The target was a Gcp-like domain-containing protein from Verrucomicrobiota; the sequence used may be one domain of it.

Target sequence: MQKTLVIDSSLGTTQVGLGFGMEGDCLTSETPTLESLFQLIDSLLQTHALSLDRLGAIVYCEGPGSTLGIRIACMAIRTWKMLFPTLKIYSYRNLECAWEAMGQPNATLYSPHNQNTLNRLQKIDGRFAWSVIEKATLAVNDSAYFVGPRNDLFSQYCPYSLQALMPFLQDSLMTEKQLCDIDAFVPLLS

Starting design, a 65-residue minibinder: DAERRRQLRSTLSEIIKIGRIDPELARRFLRLLREVAEEAGDDDMEEDVDEALERADDAIRRRRR

Predicted complex (target, then binder):
Amino acid sequence: MQKTLVIDSSLGTTQVGLGFGMEGDCLTSETPTLESLFQLIDSLLQTHALSLDRLGAIVYCEGPGSTLGIRIACMAIRTWKMLFPTLKIYSYRNLECAWEAMGQPNATLYSPHNQNTLNRLQKIDGRFAWSVIEKATLAVNDSAYFVGPRNDLFSQYCPYSLQALMPFLQDSLMTEKQLCDIDAFVPLLS
Amino acid sequence: DAERRRQLRSTLSEIIKIGRIDPELARRFLRLLREVAEEAGDDDMEEDVDEALERADDAIRRRRR
């Protein structure tokens, strides 16, 4: 049975998972990705008596979020793709997966971008729309949810756990990546 | 192939930059990159990776003292 490694280092914690569908095993660390990524992957593979050369695919979160955390993951994945050229690489975006898992069709999701701005995700006419908005101009309604630490700007929060999100990583949310395309997604202020 | 070699060079450059901040992480990436260079038969890359490994090892020693 082919195994898939999932890496999400985008939103303040490092999370790794093995498997798709109804069941998968996940590990999480609050330690920065710089220190924890390889430790978590090694531990997860060892628990399942697997090695990287036996994986069929790697799925990673391209963001938006922690630029350093995502770039560390991308460097590891590029190197593994060079070692194992038949390995399939896919990416997803964090808030799109969270939106699907939440099941609230009118939800607008927000996450940290920098000190003064937020990433915003809406689904409009069946398509995801990304923007970066200023905190100073934020107008929050009953359909606004924050993915991140509690703060004074939001009253509603969406949890972000890879264990809970993995069943929602479907083909429609994923993009296949070639070696030269393995990178982070950074939305632009329009 | 040529694309793989170009990506190998670009990756080495990025790892060297990381090594100025975290030489232990750089060393781990460099060990992986050396395996890629060996498989590709790229002797020049192997030599450059070995030099970068020496610099990372030296930096690790200095930080732990």
């Amino acid at each position: 049975m082919q195994k898939t490694l999932v890496i999400d280092s985008s939103l303040g914690t490092t999370q790794v998972g093995l498997g798709f569908g109804m069941e998968g095993d996940c590990l999480t660390s609050e330690t920065p990705t710089l220190e924890s990524l390889f430790q978590l992957i090694d531990s997860l593979l060892q628990t399942h008596a697997l090695s990287l050369d036996r994986l069929g695919a790697i799925v990673y979160c391209e963001g938006p979020g922690s630029t350093l955390g995502i770039r560390i993951a991308c460097m590891a994945i590029r190197t593994w793709k060079m070692l194992f050229p038949t390995l399939k690489i896919y990416s997803y975006r964090n808030l799109e997966c969270a939106w699907e898992a939440m099941g609230q069709p009118n939800a607008t999701l927000y996450s940290p971008h920098n000190q003064n701005t937020l990433n915003r995700l809406q689904k409009i006419d069946g398509r995801f729309a990304w923007s970066v908005i200023e905190k100073a101009t934020l107008a929050v309604n009953d359909s606004a949810y924050f993915v991140g630490p509690r703060n004074d700007l939001f009253s509603q929060y969406c949890p972000y756990s890879l264990q809970a999100l993995m069943p929602f990583l479907q083909d429609s949310l994923m993009t296949e990546k070639q070696l030269c395309d393995i990178d982070a997604f950074v939305p632009l202020l329009s | 192939d040529a694309e793989r070699r170009r990506q190998l060079r670009s990756t080495l450059s990025e790892i060297i930059k990381i090594g100025r901040i975290d030489p232990e992480l750089a060393r781990r990436f460099l060990r992986l990159l050396r395996e890629v260079a060996e498989e590709a038969g790229d002797d020049d890359m192997e030599e450059d990776v070995d030099e970068a490994l020496e610099r990372a090892d030296d930096a690790i020693r200095r930080r732990r003292r």

The target site was largely helical. Leu34, Phe38, Leu68, Ile72, Met75, Ala76, Trp80, Met82, Leu83, Leu179 and Cys180 gave it a broad greasy surface. Around this lay charged residues: Glu35 and Asp42 were acidic, Arg78 basic, and Arg71 added a second positive charge nearby. The binder residues edited below sat mostly on its first two helices. Every structure and every binding outcome reported here was computed by prediction; none was measured in a laboratory. Each mutant was compared with the working design, the best one found up to that point.

## Mutant 1: E3D/Q7F/L32K

This mutant shortened an acidic side chain (Glu3) and put an aromatic ring in place of Gln7, both on helix 1, and swapped greasy Leu32 on helix 2 for a lysine. It is expected to be a weaker binder than the starting design, which stayed the working design. Neither protein had a reliably predicted placement on the target, so no contacts were available to explain the difference.

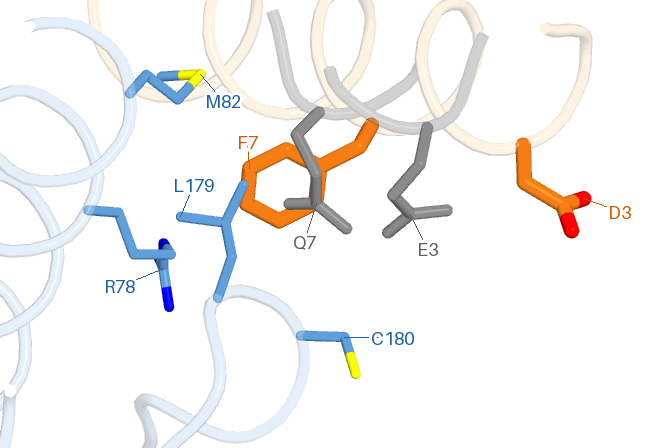
Close-up of E3D and Q7F with target residues Arg78, Met82, Leu179 and Cys180; the old side chains are gray, the new ones orange and the target's residues blue. Throughout, dashed lines are the polar contacts of just the one model drawn; a bond that most other predictions lack is treated as absent in the text.

## Mutant 2: R6M/Q7V/E39Q

Two polar residues on helix 1 became greasy, and Glu39 on helix 2 lost its charge. Predicted binding was greatly improved, and all three edits were carried forward. The complex now had a trusted pose, in which Val7 lay against the target's Arg78, Met82 and Leu179. Gln39 made only light contact with Met82 and Leu83, and Met6 had no lasting contact. A small greasy side chain plausibly suits the pocket at position 7, but the edits were not separated.

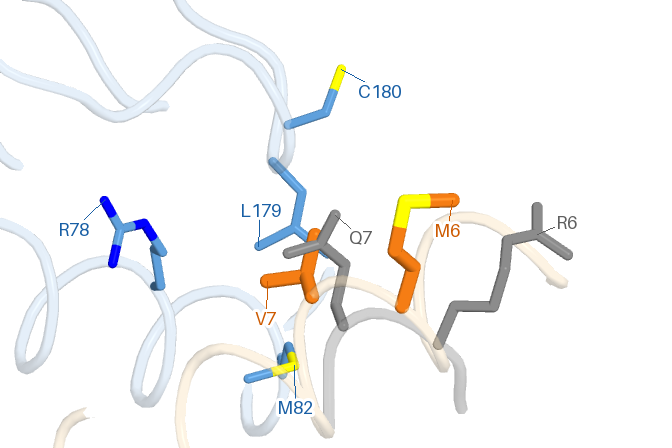
Close-up of R6M and Q7V with target residues Arg78, Met82, Leu179 and Cys180.

## Mutant 3: E14R/L25H/L33A

This mutant reversed a charge on helix 1 and replaced two leucines on helix 2. It is expected to be a much weaker binder, and the working design was kept. There, Glu14 formed a salt bridge with the target's Arg71 and touched Met75, Leu25 sat against Leu34 and Phe38, and Leu33 covered Thr79. The mutant had no dependable pose. Placing Arg14 near the target's arginines probably introduced repulsion, though the two leucine edits may have contributed as much.

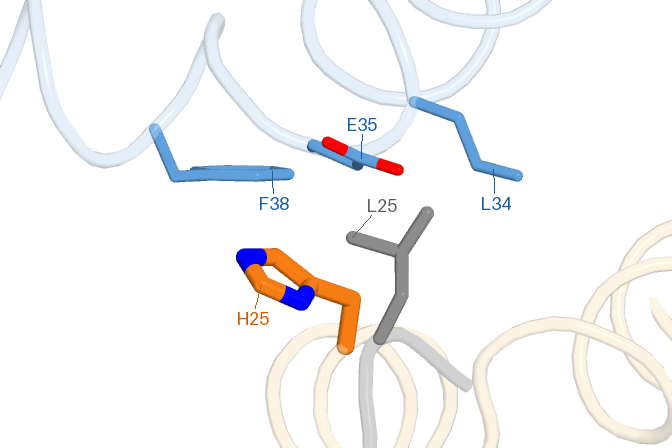
Close-up of L25H, laid onto the earlier design's pose, with target residues Leu34, Glu35 and Phe38.

## Mutant 4: E3F/Q39D

Glu3, near the start of helix 1, became a large aromatic residue, and Gln39 on helix 2 became acidic. Predicted binding was greatly reduced, so neither edit was kept. In the working design Glu3 rested against the target's Cys180, while Gln39 lightly met Met82 and Leu83. The prediction no longer gave a trustworthy pose. A charge facing those two greasy residues may have been unfavorable, but the pair does not show which edit mattered.

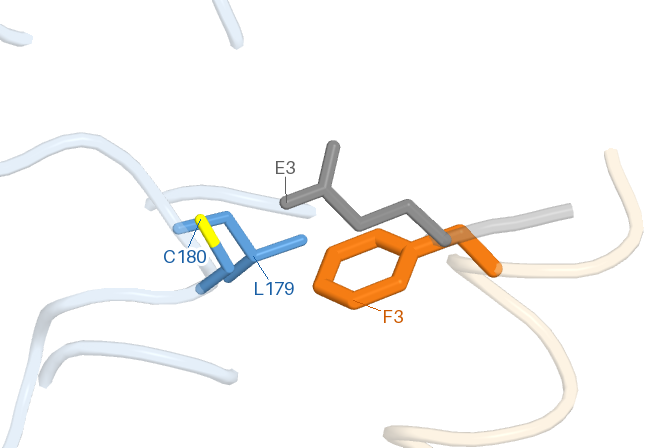
Close-up of E3F with target residues Leu179 and Cys180.

## Mutant 5: I15L/R28N

One edit reshaped a greasy side chain on helix 1; the other removed a positive charge from helix 2. This mutant, too, is expected to be a much weaker binder, and the working design stood. Arg28 had lain along the target's Phe38 and paired with acidic Asp42, whereas Ile15 had only grazed Met75. Asparagine carries no charge to pair with Asp42, which may account for part of the loss of a reliable pose.

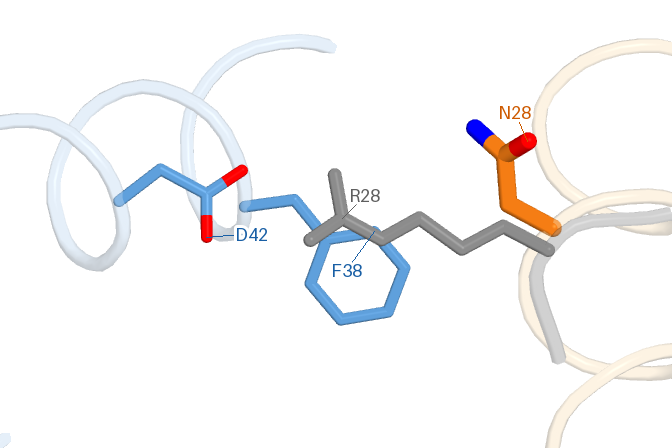
Close-up of R28N with target residues Phe38 and Asp42.

## Mutant 6: E14L/I18L/D22H

These edits fell on helix 1 and the loop after it. Predicted binding was much reduced, and none was carried forward. Leu14 lost the salt bridge to the target's Arg71 and only skimmed Arg71, Met75 and Arg78. Leu18 held Met75 more loosely than Ile18 had, while His22 still touched Leu34, as Asp22 had done. Leu25 gained contact with Ile72. The likeliest cost was the lost charge pairing at position 14.

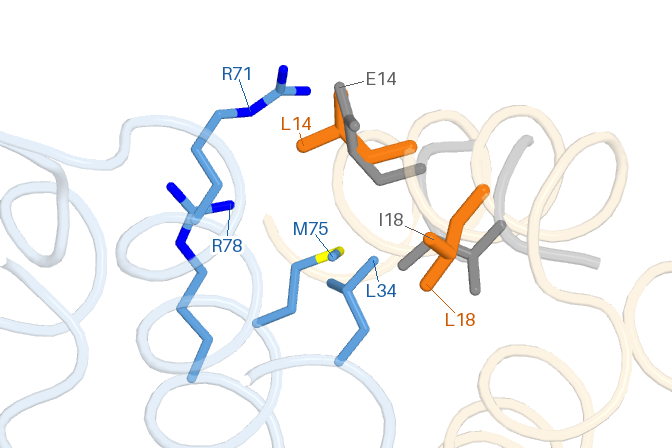
Close-up of E14L and I18L with target residues Leu34, Arg71, Met75 and Arg78.

## Mutant 7: R4K/E14D/L25F

Two charged residues on helix 1 were exchanged for others of the same charge, and Leu25 on helix 2 became aromatic. The mutant is expected to be a weaker binder, and the working design did not change. Phe25 reached more of the target, adding Ile72 and Met75 to Leu34 and Phe38, and the binder's Glu35 gained contact with Leu83. Lys4, however, lost both the hydrogen bond that Arg4's side chain made to the backbone of Met82 and the contact with Leu179. Asp14 bridged to Arg78 instead of Arg71 and let go of Met75, perhaps because its side chain is shorter.

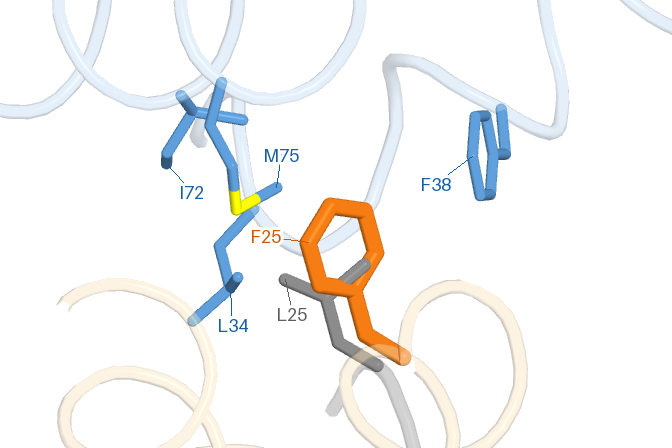
Close-up of L25F with target residues Leu34, Phe38, Ile72 and Met75.

## Mutant 8: E14K/I15A/L33T

Here a charge was reversed and a greasy side chain trimmed on helix 1, and a leucine on helix 2 became the more polar threonine. Predicted binding was greatly reduced, and all three edits were dropped. Lys14 still touched the target's Met75 but brought its positive charge close to Arg78, a probable source of repulsion. Ala15 met Met75 as lightly as Ile15 had, and Thr33 had a weaker hold on Thr79 than Leu33. A new contact between the binder's Glu35 and Leu83 did not make up for this.

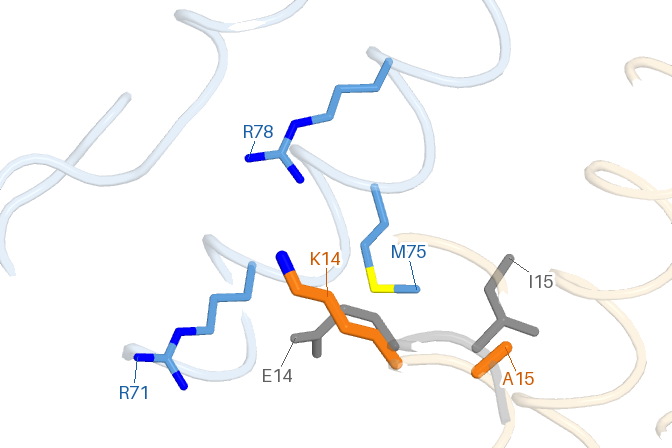
Close-up of E14K and I15A with target residues Arg71, Met75 and Arg78.

## Mutant 9: E3L/V7I/L25M

All three positions received greasy side chains, two on helix 1 and one on helix 2. The mutant is expected to be a weaker binder, so the working design remained in place. Leu3 kept the contact with the target's Cys180. Ile7 gained Cys180 but lost Arg78, and Met25 added Glu35 and Ile72 to its partners. These contacts do not explain the poorer prediction.

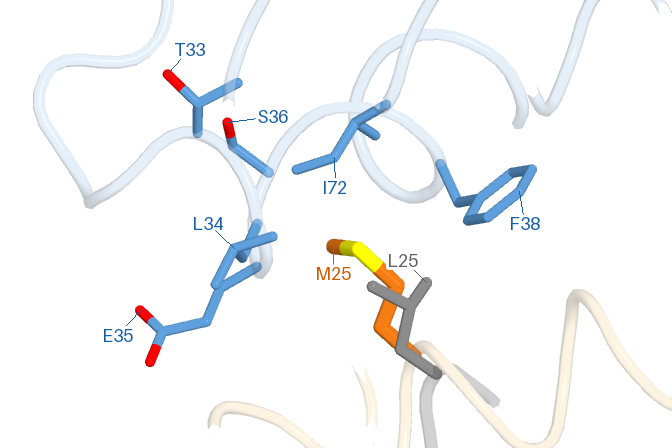
Close-up of L25M with target residues Leu34, Glu35, Phe38 and Ile72.

## Mutant 10: I18L/F29L

Ile18 on helix 1 and Phe29 on helix 2 both became leucine. Predicted binding was improved by a large margin, and both edits were carried forward. Leu18 moved from the target's Met75 to Ile72. Leu29 gave up Ile72 but stayed on Phe38, Met75 and Ala76. Ile15 now sat firmly on Met75, Leu25 reached Ile72, and Leu32 covered Trp80. The smaller side chain at position 29 may have let the helices settle closer, but the two edits were not isolated.

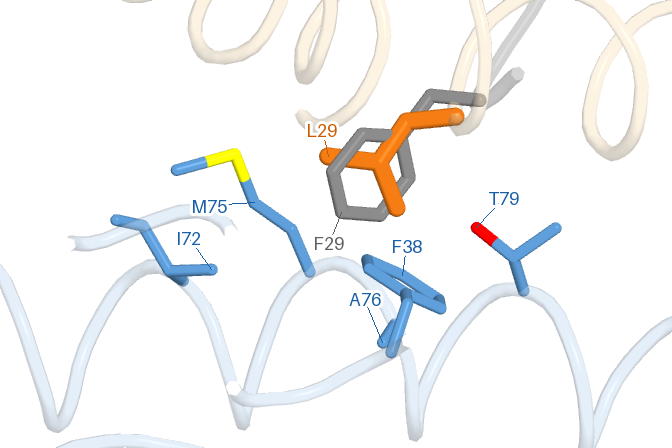
Close-up of F29L with target residues Phe38, Ile72, Met75, Ala76 and Thr79.

## Mutant 11: E14L/L25I/L32G

This mutant removed the charge at position 14, changed the shape of the side chain at 25 and stripped the side chain from 32. It is expected to be a far weaker binder, and the working design was retained. In that design Glu14 touched the target's Met75 and now paired with Arg78, Leu25 spanned Leu34, Phe38 and Ile72, and Leu32 lay on Trp80. No trustworthy pose survived. Glycine has no side chain with which to cover Trp80, one likely cause among three.

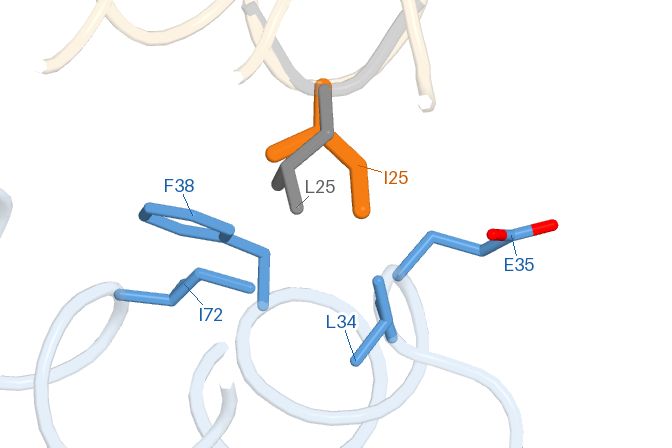
Close-up of L25I, laid onto the earlier design's pose, with target residues Leu34, Glu35, Phe38 and Ile72.

## Mutant 12: E3L/I15F/Q39A

Two helix 1 residues and one on helix 2 were replaced by nonpolar ones. Predicted binding was greatly reduced, leaving the working design as it was. Leu3 had a looser hold on the target's Cys180, and Ala39 lost the light contacts with Met82 and Leu83. Phe15 still covered Met75, yet Thr11 lost that residue and Leu33 lost Thr79. The bulk of Phe15 may have pushed its neighbors away.

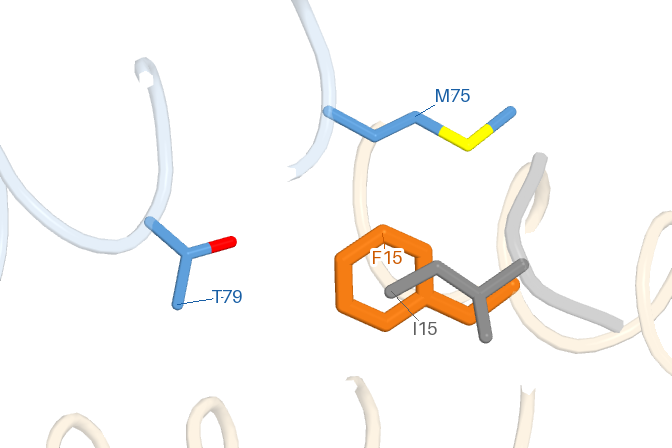
Close-up of I15F with target residues Met75 and Thr79.

## Mutant 13: E14R/L18M

Both edits were on helix 1: a charge reversal and a swap of one greasy side chain for a more flexible one. The mutant is expected to be a much weaker binder, and neither edit was kept. Glu14 had paired with the target's Arg78 and Leu18 had rested on Ile72; with both replaced, no reliable pose remained. Repulsion between Arg14 and Arg78 is a plausible cause, though L18M was not tested apart from it.

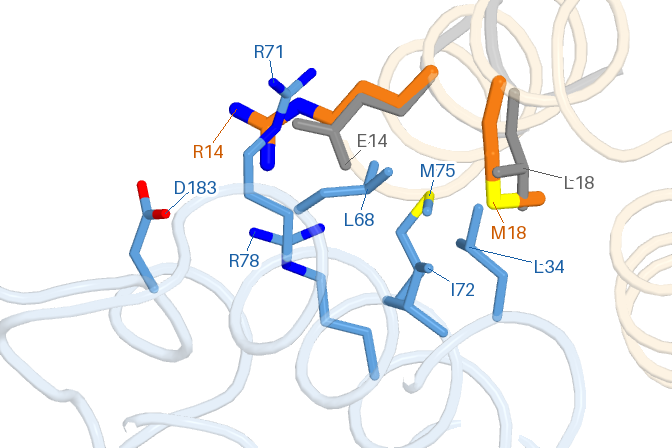
Close-up of E14R and L18M with target residues Ile72, Arg71, Met75 and Arg78.

## Mutant 14: L8M/E35L/E38V

Leu8 on helix 1 became methionine, and two glutamates on helix 2 became greasy. Predicted binding was improved, and the three edits joined the working design. Met8 kept Leu8's contact with the target's Met82. Leu35 sat squarely on Leu83, which Glu35 had only brushed, while position 38 had no lasting contact before or after. The side chain of Gln39 gained a hydrogen bond to the backbone of Leu83. Leucine probably suits greasy Leu83 better than a charged residue does.

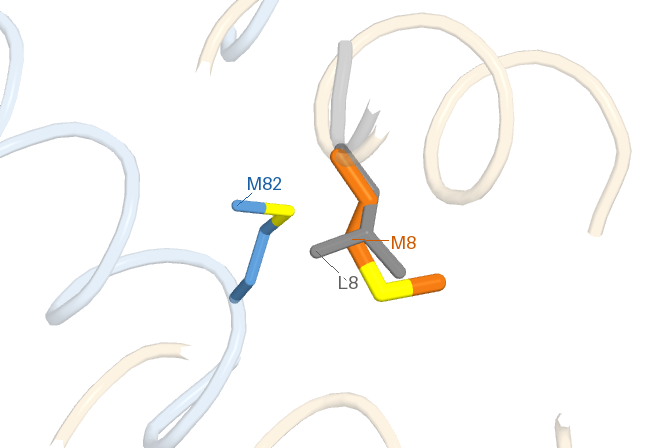
Close-up of L8M with target residue Met82.

## Mutant 15: I15E/L18F/L33Q

Two greasy positions became polar or charged, and Leu18 became aromatic. The mutant is expected to be a far weaker binder, and the working design was unchanged. Ile15 had covered the target's Met75, Leu18 had touched Ile72, and Leu33 had covered Thr79; none of this was retained in a dependable pose. Burying the charge of Glu15 against Met75 would probably be costly.

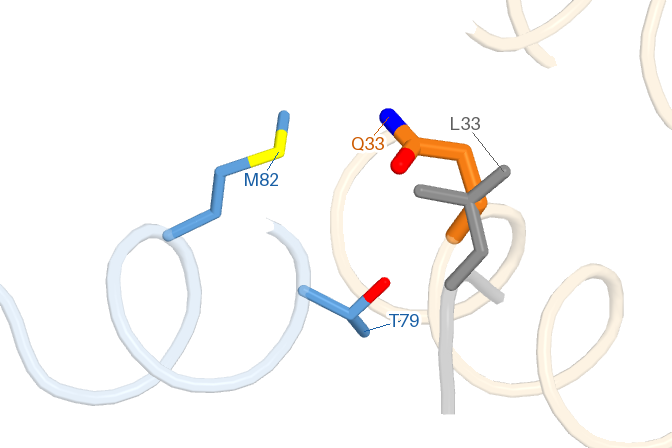
Close-up of L33Q with target residues Thr79 and Met82.

## Mutant 16: E14D/L32T/L33I

The acidic residue at 14 was shortened, and two neighboring leucines on helix 2 were replaced. Predicted binding was reduced, and no edit was carried forward. Asp14 kept both the target's Met75 and the salt bridge with Arg78. Thr32 shifted from Trp80 to Thr79, and Ile33 had only a faint hold on Thr79. Val7 also lost Arg78 and Met82, and Thr11 lost Met75. The smaller, more polar Thr32 was probably a poorer cover for Trp80.

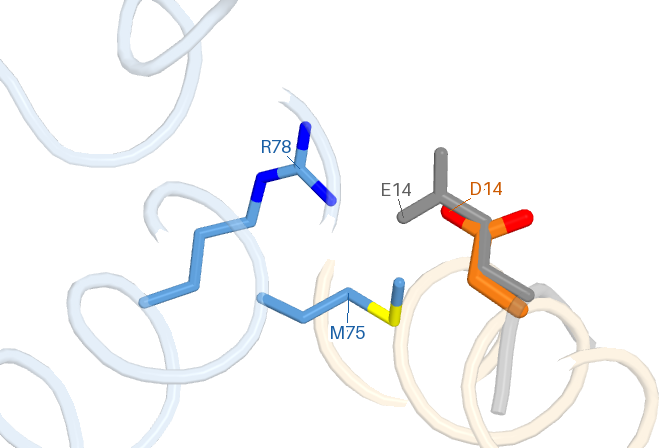
Close-up of E14D with target residues Met75 and Arg78.

## The best design

The best design overall was the working design set by L8M/E35L/E38V, which also carried R6M/Q7V/E39Q and I18L/F29L. It is expected to be a far stronger binder than the starting design, with a confidently predicted interface.

Final sequence: DAERRMVMRSTLSEIIKLGRIDPELARRLLRLLRLVAVQAGDDDMEEDVDEALERADDAIRRRRR

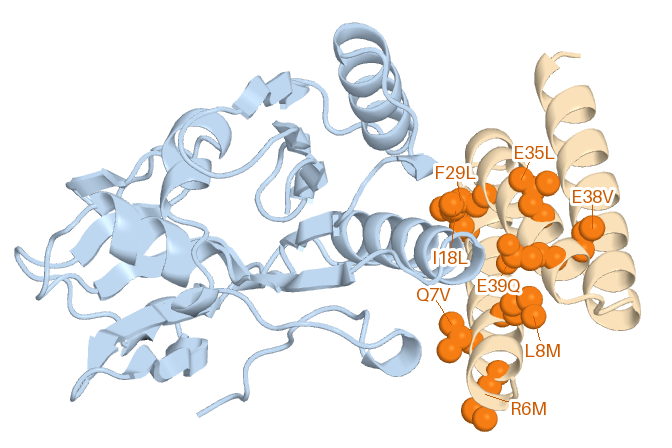
The whole final complex, with the target pale blue, the binder pale orange and the side chains that differ from the start shown as orange spheres.

## What this target wants from a binder

The predictions favor two binder helices that lay a greasy surface over the target, with a few well-placed polar contacts at its edges. On helix 1, Val7 covers Met82, Leu179 and Cys180, Ile15 covers Met75, and Leu18 meets Ile72. On helix 2, Leu25 spans Leu34, Phe38 and Ile72, Leu29 covers Phe38, Met75 and Ala76, Leu32 covers Trp80, and Leu35 covers Leu83. Leu33 rests on Thr79, and every replacement tried there came in a losing mutant. Greasiness alone is not enough: other nonpolar side chains at 15 and 25 also lost, even where contacts were kept or gained.

Position 14 favors glutamate, which can pair with Arg78. Arginine, lysine and leucine all appeared in much weaker predicted binders, and aspartate did no better than lose more mildly. Glu3 and Arg4 are best kept, since their side chains hydrogen-bond to the backbones of Cys180 and Met82. Gln39 does the same at Leu83. Arg28 is worth keeping near Phe38 and Asp42.

What to avoid is positive charge near Arg71 and Arg78, and polar or missing side chains over Met75 and Trp80. Asp22 lies close to the target's Glu35, a possible weak spot that was never tested alone. Because edits were always made together, these preferences describe positions with varying certainty, not proven single effects.